Designing a minibinder against MioC

MioC is an FMN-binding protein from Gammaproteobacteria. The site considered here is made mostly of loops, which offer exposed backbone, a few hydrophobic side chains and several acidic ones.

Target sequence: MSSIQVIAGSMLGSSEYVAEAAADVLETAGHDVQLHLKPVFDELPVEGQIWLICTSTSGTGELPDNIKTFAENVDDTNKDLSTLKFAIIGLGDSSYVDSYCHGALIMETLLLSKNSQQIVDKFLIDARETDSEAEDKAEDWVQENIGKF

Starting binder, 69 residues: SNPIVQALLQEIRDLHAEVEDEEVRQMIIQMIREVQELEKYSVKKAIILALNFLVELRAYVKRMRKLRQ

In silico complex, binder last:
Amino acid sequence: MSSIQVIAGSMLGSSEYVAEAAADVLETAGHDVQLHLKPVFDELPVEGQIWLICTSTSGTGELPDNIKTFAENVDDTNKDLSTLKFAIIGLGDSSYVDSYCHGALIMETLLLSKNSQQIVDKFLIDARETDSEAEDKAEDWVQENIGKF
Amino acid sequence: SNPIVQALLQEIRDLHAEVEDEEVRQMIIQMIREVQELEKYSVKKAIILALNFLVELRAYVKRMRKLRQ
């Protein structure tokens, strides 16, 4: 059993459904899960936590606005984040590889720069692949990697 | 104007017609203008901006269709 903070970054809610679906799988597996659609860094626990970050990309390769202040506060913190564990789900469109899931890359780079522990390689959901819903892809991925949480 | 940019803008306009929320409708109008303006400087960046927005807008409209059922 882990304590998991699921964090969604999106402009119009694209990643919220992905985040909710991932959270549901983790709860069903017996984990203690909290979902953050408007995350405030000072209100998130760090000690003994896993952060699962689900984010799209905004602009030409930026974080969605709802997590920009969160990410700035993570970058600026004096807290030791080296025992924090994390995983990342990115949502994007692979038509232009340079921008594909760049929001997820920003968050990965940020947390690695704080010496946080990435528990599994980031998962990138391509909106061009319409064979199944993004929510279903996230659920499947979490199930496949449930042992990492 | 670039044909890829025009196709992306047409999809944005088609989805805009399905949006009822006035704040979201204004966001879409502003995004169309931003894509058109950015195209003057970089077709590649205009395409990226439109594609990143369409990830959000497609998901939003799909949700709204579901809620109306």
């Amino acid at each position: 059993m882990s304590s998991i903070q699921v964090i969604a970054g999106s402009m119009l809610g694209s990643s919220e459904y992905v985040a909710e679906a991932a959270a549901d799988v983790l709860e069903t597996a017996g984990h203690d899960v909290q979902l953050h659609l408007k995350p405030v860094f000072d209100e998130l626990p760090v000690e003994g936590q896993i952060w699962l970050i689900c984010t799209s990309t905004s602009g030409t390769g930026e974080l969605p606005d709802n997590i920009k202040t969160f990410a700035e506060n993570v970058d600026d913190t004096n807290k030791d984040l080296s025992t924090l564990k994390f995983a990342i789900i990115g949502l994007g469109d692979s038509s232009y590889v340079d921008s594909y899931c760049h929001g997820a890359l920003i968050m990965e780079t940020l947390l690695l720069s704080k010496n946080s522990q990435q528990i599994v390689d980031k998962f990138l959901i391509d909106a061009r692949e319409t064979d199944s819903e993004a929510e279903d892809k996230a659920e499947d991925w979490v199930q496949e990697n449930i042992g990492k949480f | 104007s670039n044909p890829i940019v025009q196709a992306l803008l047409q999809e944005i306009r088609d989805l805009h017609a399905e949006v009822e929320d006035e704040e979201v409708r204004q966001m879409i109008i502003q995004m169309i203008r931003e894509v058109q303006e950015l195209e003057k400087y970089s077709v590649k960046k205009a395409i990226i901006l439109a594609l990143n927005f369409l990830v959000e807008l497609r998901a939003y409209v799909k949700r709204m269709r579901k809620l109306r059922q």

The binder's third helix supplies most of the interface, running from target Y96 and D98, past the loops around G59 and L12, to Y17. Its second helix also touches target M11 and L12. All structures and outcomes here are computed predictions, and real binding may differ. Each step makes replacements in the template, meaning the best design so far.

Is the N52→S variant better, worse or a tie? Far worse, by prediction. In the third helix, binder N52 rests against target T57 and hydrogen-bonds to the backbone of target G59. With serine, no reliable binding arrangement emerges, perhaps because its short hydroxyl cannot stand in for the asparagine amide.

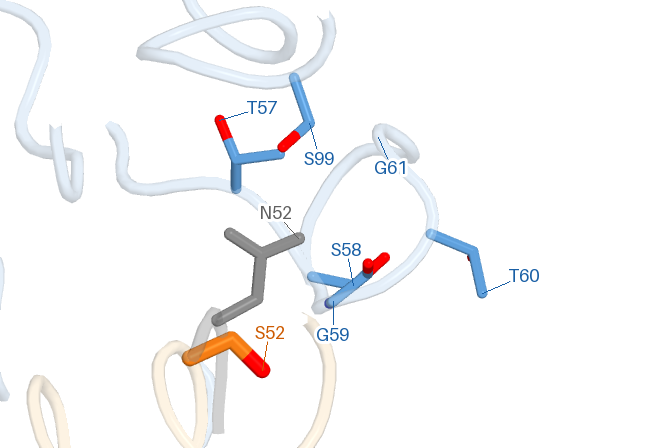
N52→S near target T57, G59 and T60, with the old side chain gray, the new one orange and target residues blue. The close-ups each come from a single predicted structure, whose polar contacts are dashed; the text goes by what most predictions agree on, which may be fewer bonds.

Is K62→F/R63→H harmful or helpful? Helpful, the prediction suggests. Late in the third helix, binder position 62 trades a salt bridge with target E133 for packing against D131 and S132. Binder H63 stays against target Y17, without the arginine's hydrogen bond. Elsewhere, binder L51 and V55 gain contact with target S95 and D93, and binder R58 bonds to the backbone of target R128. The helix may sit more snugly, though neither replacement can be credited alone. This variant becomes the template.

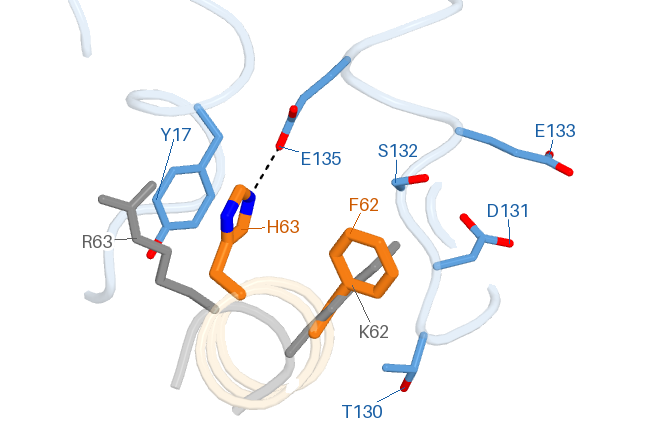
K62→F/R63→H with target Y17, D131, S132 and E133.

Does binding rise after K44→Q/R58→K? No, it is predicted to fall. Binder K44 forms a salt bridge with target D98, whereas neutral glutamine only grazes target Y96. Binder R58 pairs with target D93 and bonds to the backbone of target A127 and R128, while lysine hardly meets that region, plausibly for lack of arginine's broad hydrogen-bonding head. Either loss could matter, and new contacts elsewhere do not compensate.

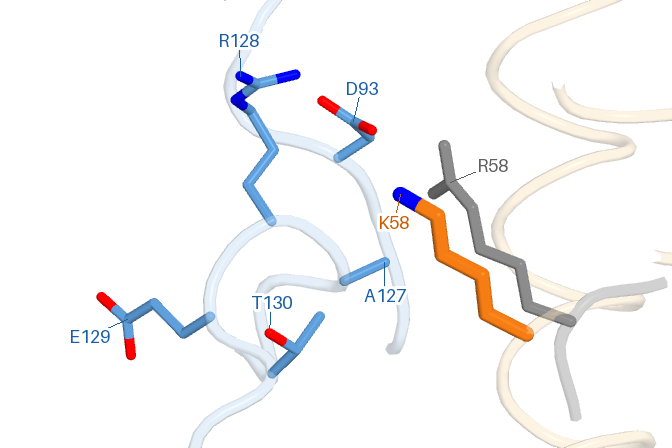
R58→K beside target D93 and the loop from A127 to T130.

Is M27→Q/L51→F/V55→R/F62→L a stronger binder? No, it is predicted to be much weaker, with no dependable placement on the target. In the template, binder M27 covers target M11 and L12, binder L51 and V55 lie against the target stretch from G92 to Y96, and binder F62 meets target D131 and S132. Crowding at 51 and 55 or polarity at 27 could be responsible, but the effects cannot be separated.

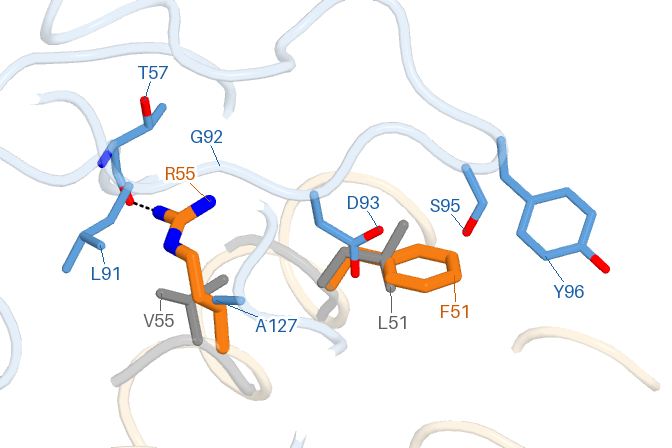
L51→F/V55→R near target G92, D93, S95 and Y96.

Should we expect F62→L/H63→K to enhance or reduce affinity? It is expected to reduce it. Leucine loses the phenyl ring's packing against target D131 and S132, while lysine still lies against target Y17. Binder R58 also loses its bond to target R128. A broad ring may suit position 62 better, although this pair does not isolate that effect.

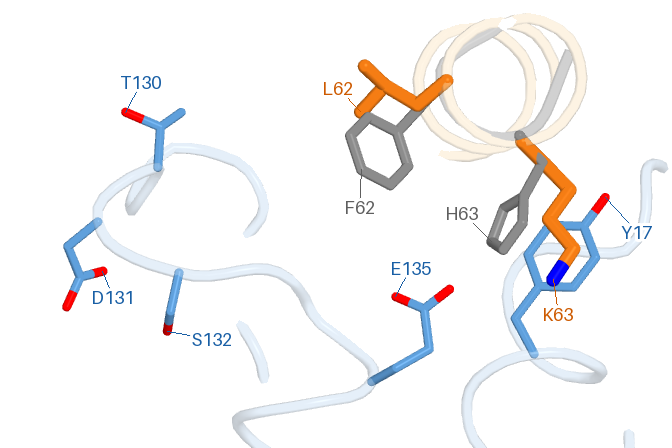
F62→L/H63→K with target Y17, D131, S132 and E135.

Better, worse or level: where does L57→V/H63→Y belong? Much worse, as modelled. Binder position 57 just brushes target L12 either way, and tyrosine meets target Y17 as histidine does. The losses lie elsewhere, as binder F53, R58 and A59 give up interactions with target L12, R128 and Y17, respectively. The helix may shift, but the contacts at the replaced positions do not explain so large a drop.

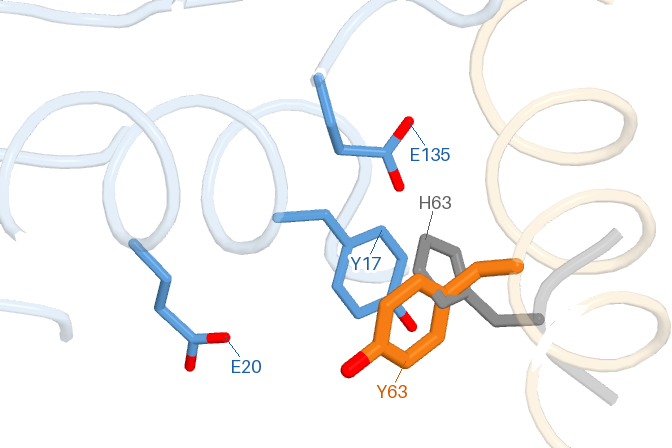
H63→Y beside target Y17, E20 and E135.

Does A17→E help or harm? Neither, according to the prediction. This position in the binder's first helix has no lasting contact with the target as alanine or glutamate, and the template stays as it is.

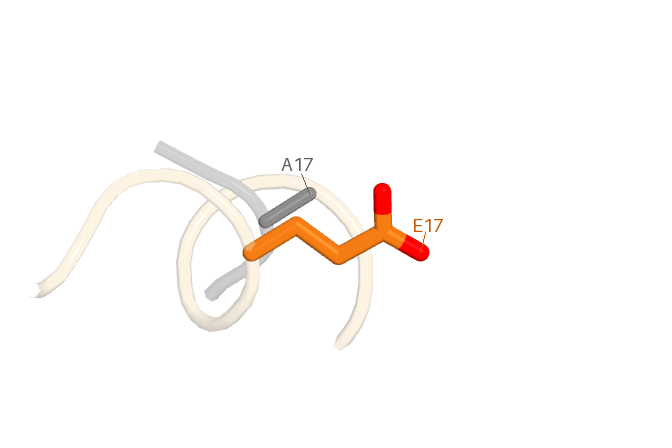
A17→E, with no target residue near enough to draw.

Does L49→M raise binding? No, predicted binding stays about flat. In the third helix, methionine keeps leucine's contact with target G59 and also reaches T60, while binder R58 loses its bond to target R128. An added contact need not mean a better design, and L49 is retained.

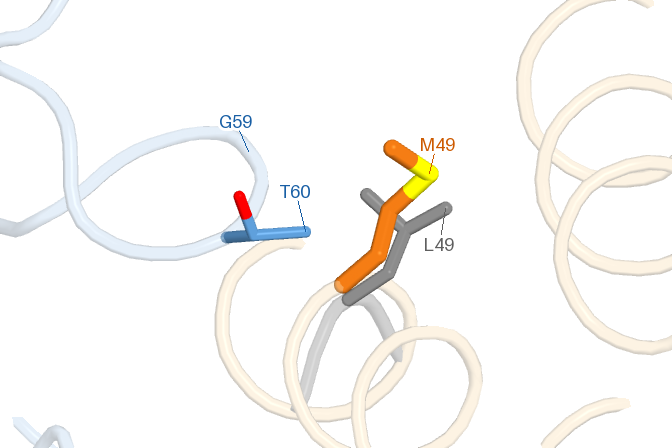
L49→M against target G59 and T60.

Does R25→K/K44→E/E56→D/H63→K make a stronger binder? No, a far weaker one is predicted. Binder E56 hydrogen-bonds to the target backbone from M11 through S14, and to the side chains of target S14 and S56. The shorter aspartate keeps the serine bonds but holds the backbone only at M11. Binder E44, meanwhile, puts a negative charge beside target D98 in place of a salt bridge. Both are plausible causes. Binder K63 gains a salt bridge with target E135 without rescuing the variant, and binder position 25 remains off the interface.

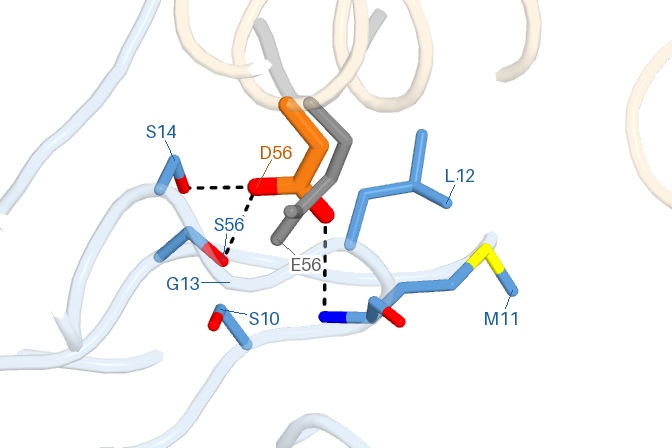
E56→D at target S10 through S14 and S56.

Is M64→Q expected to enhance affinity or reduce it? To enhance it. Neither methionine nor glutamine at this third-helix position holds any steady contact with the target, so the contacts do not explain the gain. Q64 joins the template.

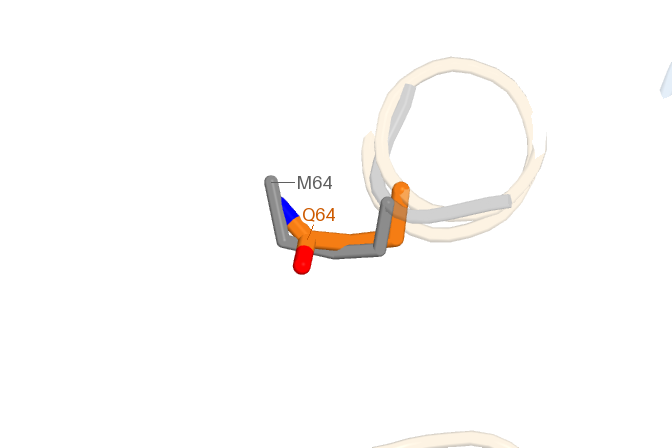
M64→Q, with no target residue close enough to show.

Would you call K66→L better, worse or a tie? The prediction says worse. Near the binder's end, neither side chain consistently touches the target. Binder R58 loses its packing against target E129, which hints at an indirect effect, but the cause is unclear.

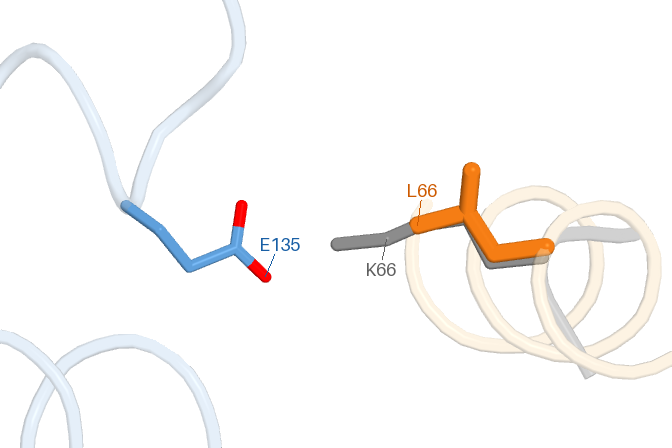
K66→L with target E135.

Is L38→K/K44→V helpful or harmful? Very harmful, as computed. Valine gives up binder K44's salt bridge with target D98 and its packing against target Y96, and binder I48 loses that ring too. In the second helix, position 38 loses a faint touch on target T60. A loosened hold around Y96 is a reasonable inference, though L38→K may contribute.

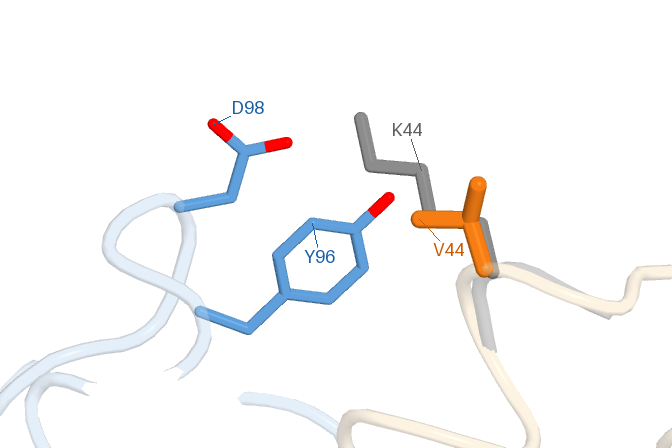
K44→V near target Y96 and D98.

Does binding increase with K44→R/L49→I/N52→L/F62→S? No, it is predicted to drop sharply, and no trustworthy complex emerges. The original side chains engage target Y96 and D98, T57 and G59, and T130 and D131. Leucine cannot make binder N52's hydrogen bond to target G59, which echoes the serine step, but the other replacements may share the blame.

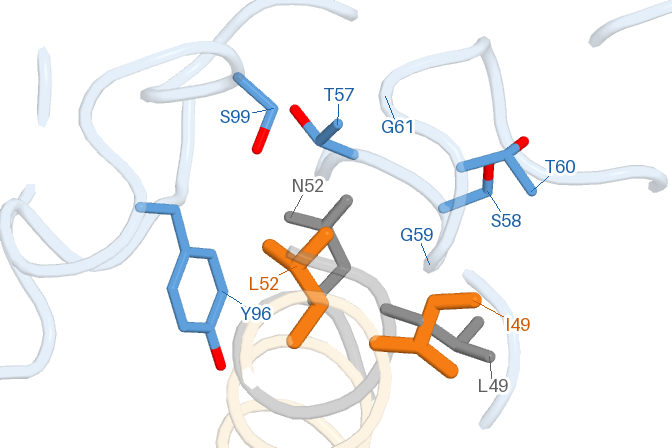
L49→I/N52→L beside the target loop from T57 to G61.

Is N2→D/A17→E/M27→L/Y41→K a stronger binder? Yes, it is predicted to be stronger. In the second helix, leucine covers target M11 and L12 as methionine does, keeping a hydrophobic match. Binder positions 2, 17 and 41 have no persistent target contact before or after. A17→E alone makes little difference in the earlier template, and the contacts do not reveal what helps here. All four replacements enter the template.

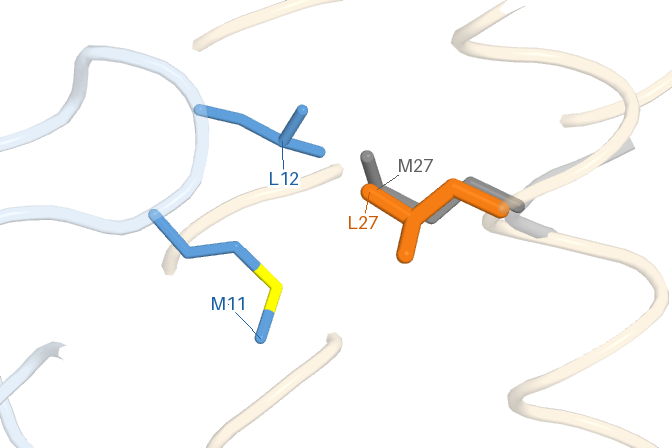
M27→L against target M11 and L12.

Should L38→M/K45→L/I48→T/E56→F enhance or reduce affinity? A large reduction is expected, and the binder finds no convincing position. In the template, binder L38 and K45 only skim target T60, while binder I48 nestles among target T60, Y96 and S99. Phenylalanine cannot supply binder E56's hydrogen bonds, a likely cost, although the smaller, polar threonine at 48 could also hurt.

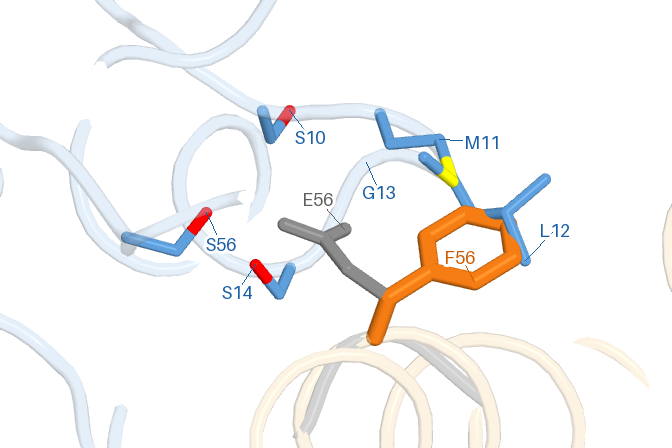
E56→F, laid onto the earlier design's pose, with target S10 through S14 and S56.

Does E56→Y/R65→W come out better, worse or even? Far worse in the prediction, again without a reliable bound arrangement. Binder R65 only brushes target T130, whereas binder E56 bonds along the target backbone from M11 to S14. A bulky, neutral tyrosine probably cannot replace that carboxylate, though the tryptophan's part is unresolved.

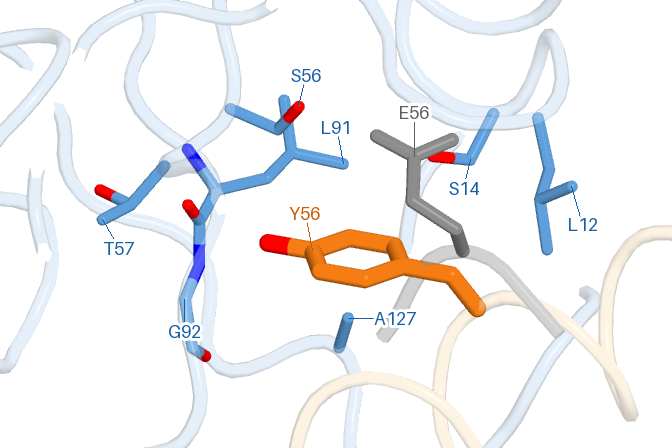
E56→Y near target L12, S14, S56 and T57.

The best design overall carries N2→D/A17→E/M27→L/Y41→K/K62→F/R63→H/M64→Q. It is predicted to be far better than the start, with a confidently modelled interface.

Final binder: SDPIVQALLQEIRDLHEEVEDEEVRQLIIQMIREVQELEKKSVKKAIILALNFLVELRAYVFHQRKLRQ

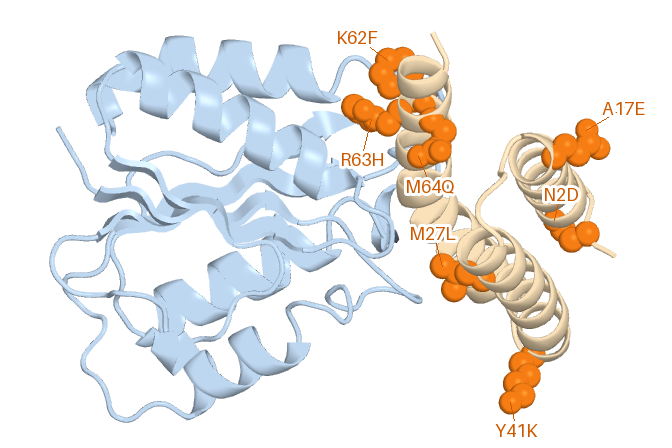
The final complex, with the target pale blue, the binder pale orange and side chains that differ from the start as orange spheres.

So what does MioC want from a binder? The predictions favor a helix with glutamate at 56, bonding to the target backbone from M11 to S14, and asparagine at 52, bonding to target G59. On either side they favor binder K44 and R58, paired with target D98 and D93. Of these four, only N52 is tested alone, so the case for the others rests on contacts and combined replacements.

Around these polar anchors, the favored design sets hydrophobic binder V24, L27, F53 and Y60 against the target's M11 and L12 patch, and binder I47 and I48 against target Y96. Binder F62 and H63 lay rings against target D131 and Y17, and glutamine is preferred to methionine at binder 64 for no evident reason. The predictions argue against replacing N52, putting leucine at 66, and combinations that shorten E56 or make it aromatic, remove the positive charge at 44, or add bulk at 51 and 55.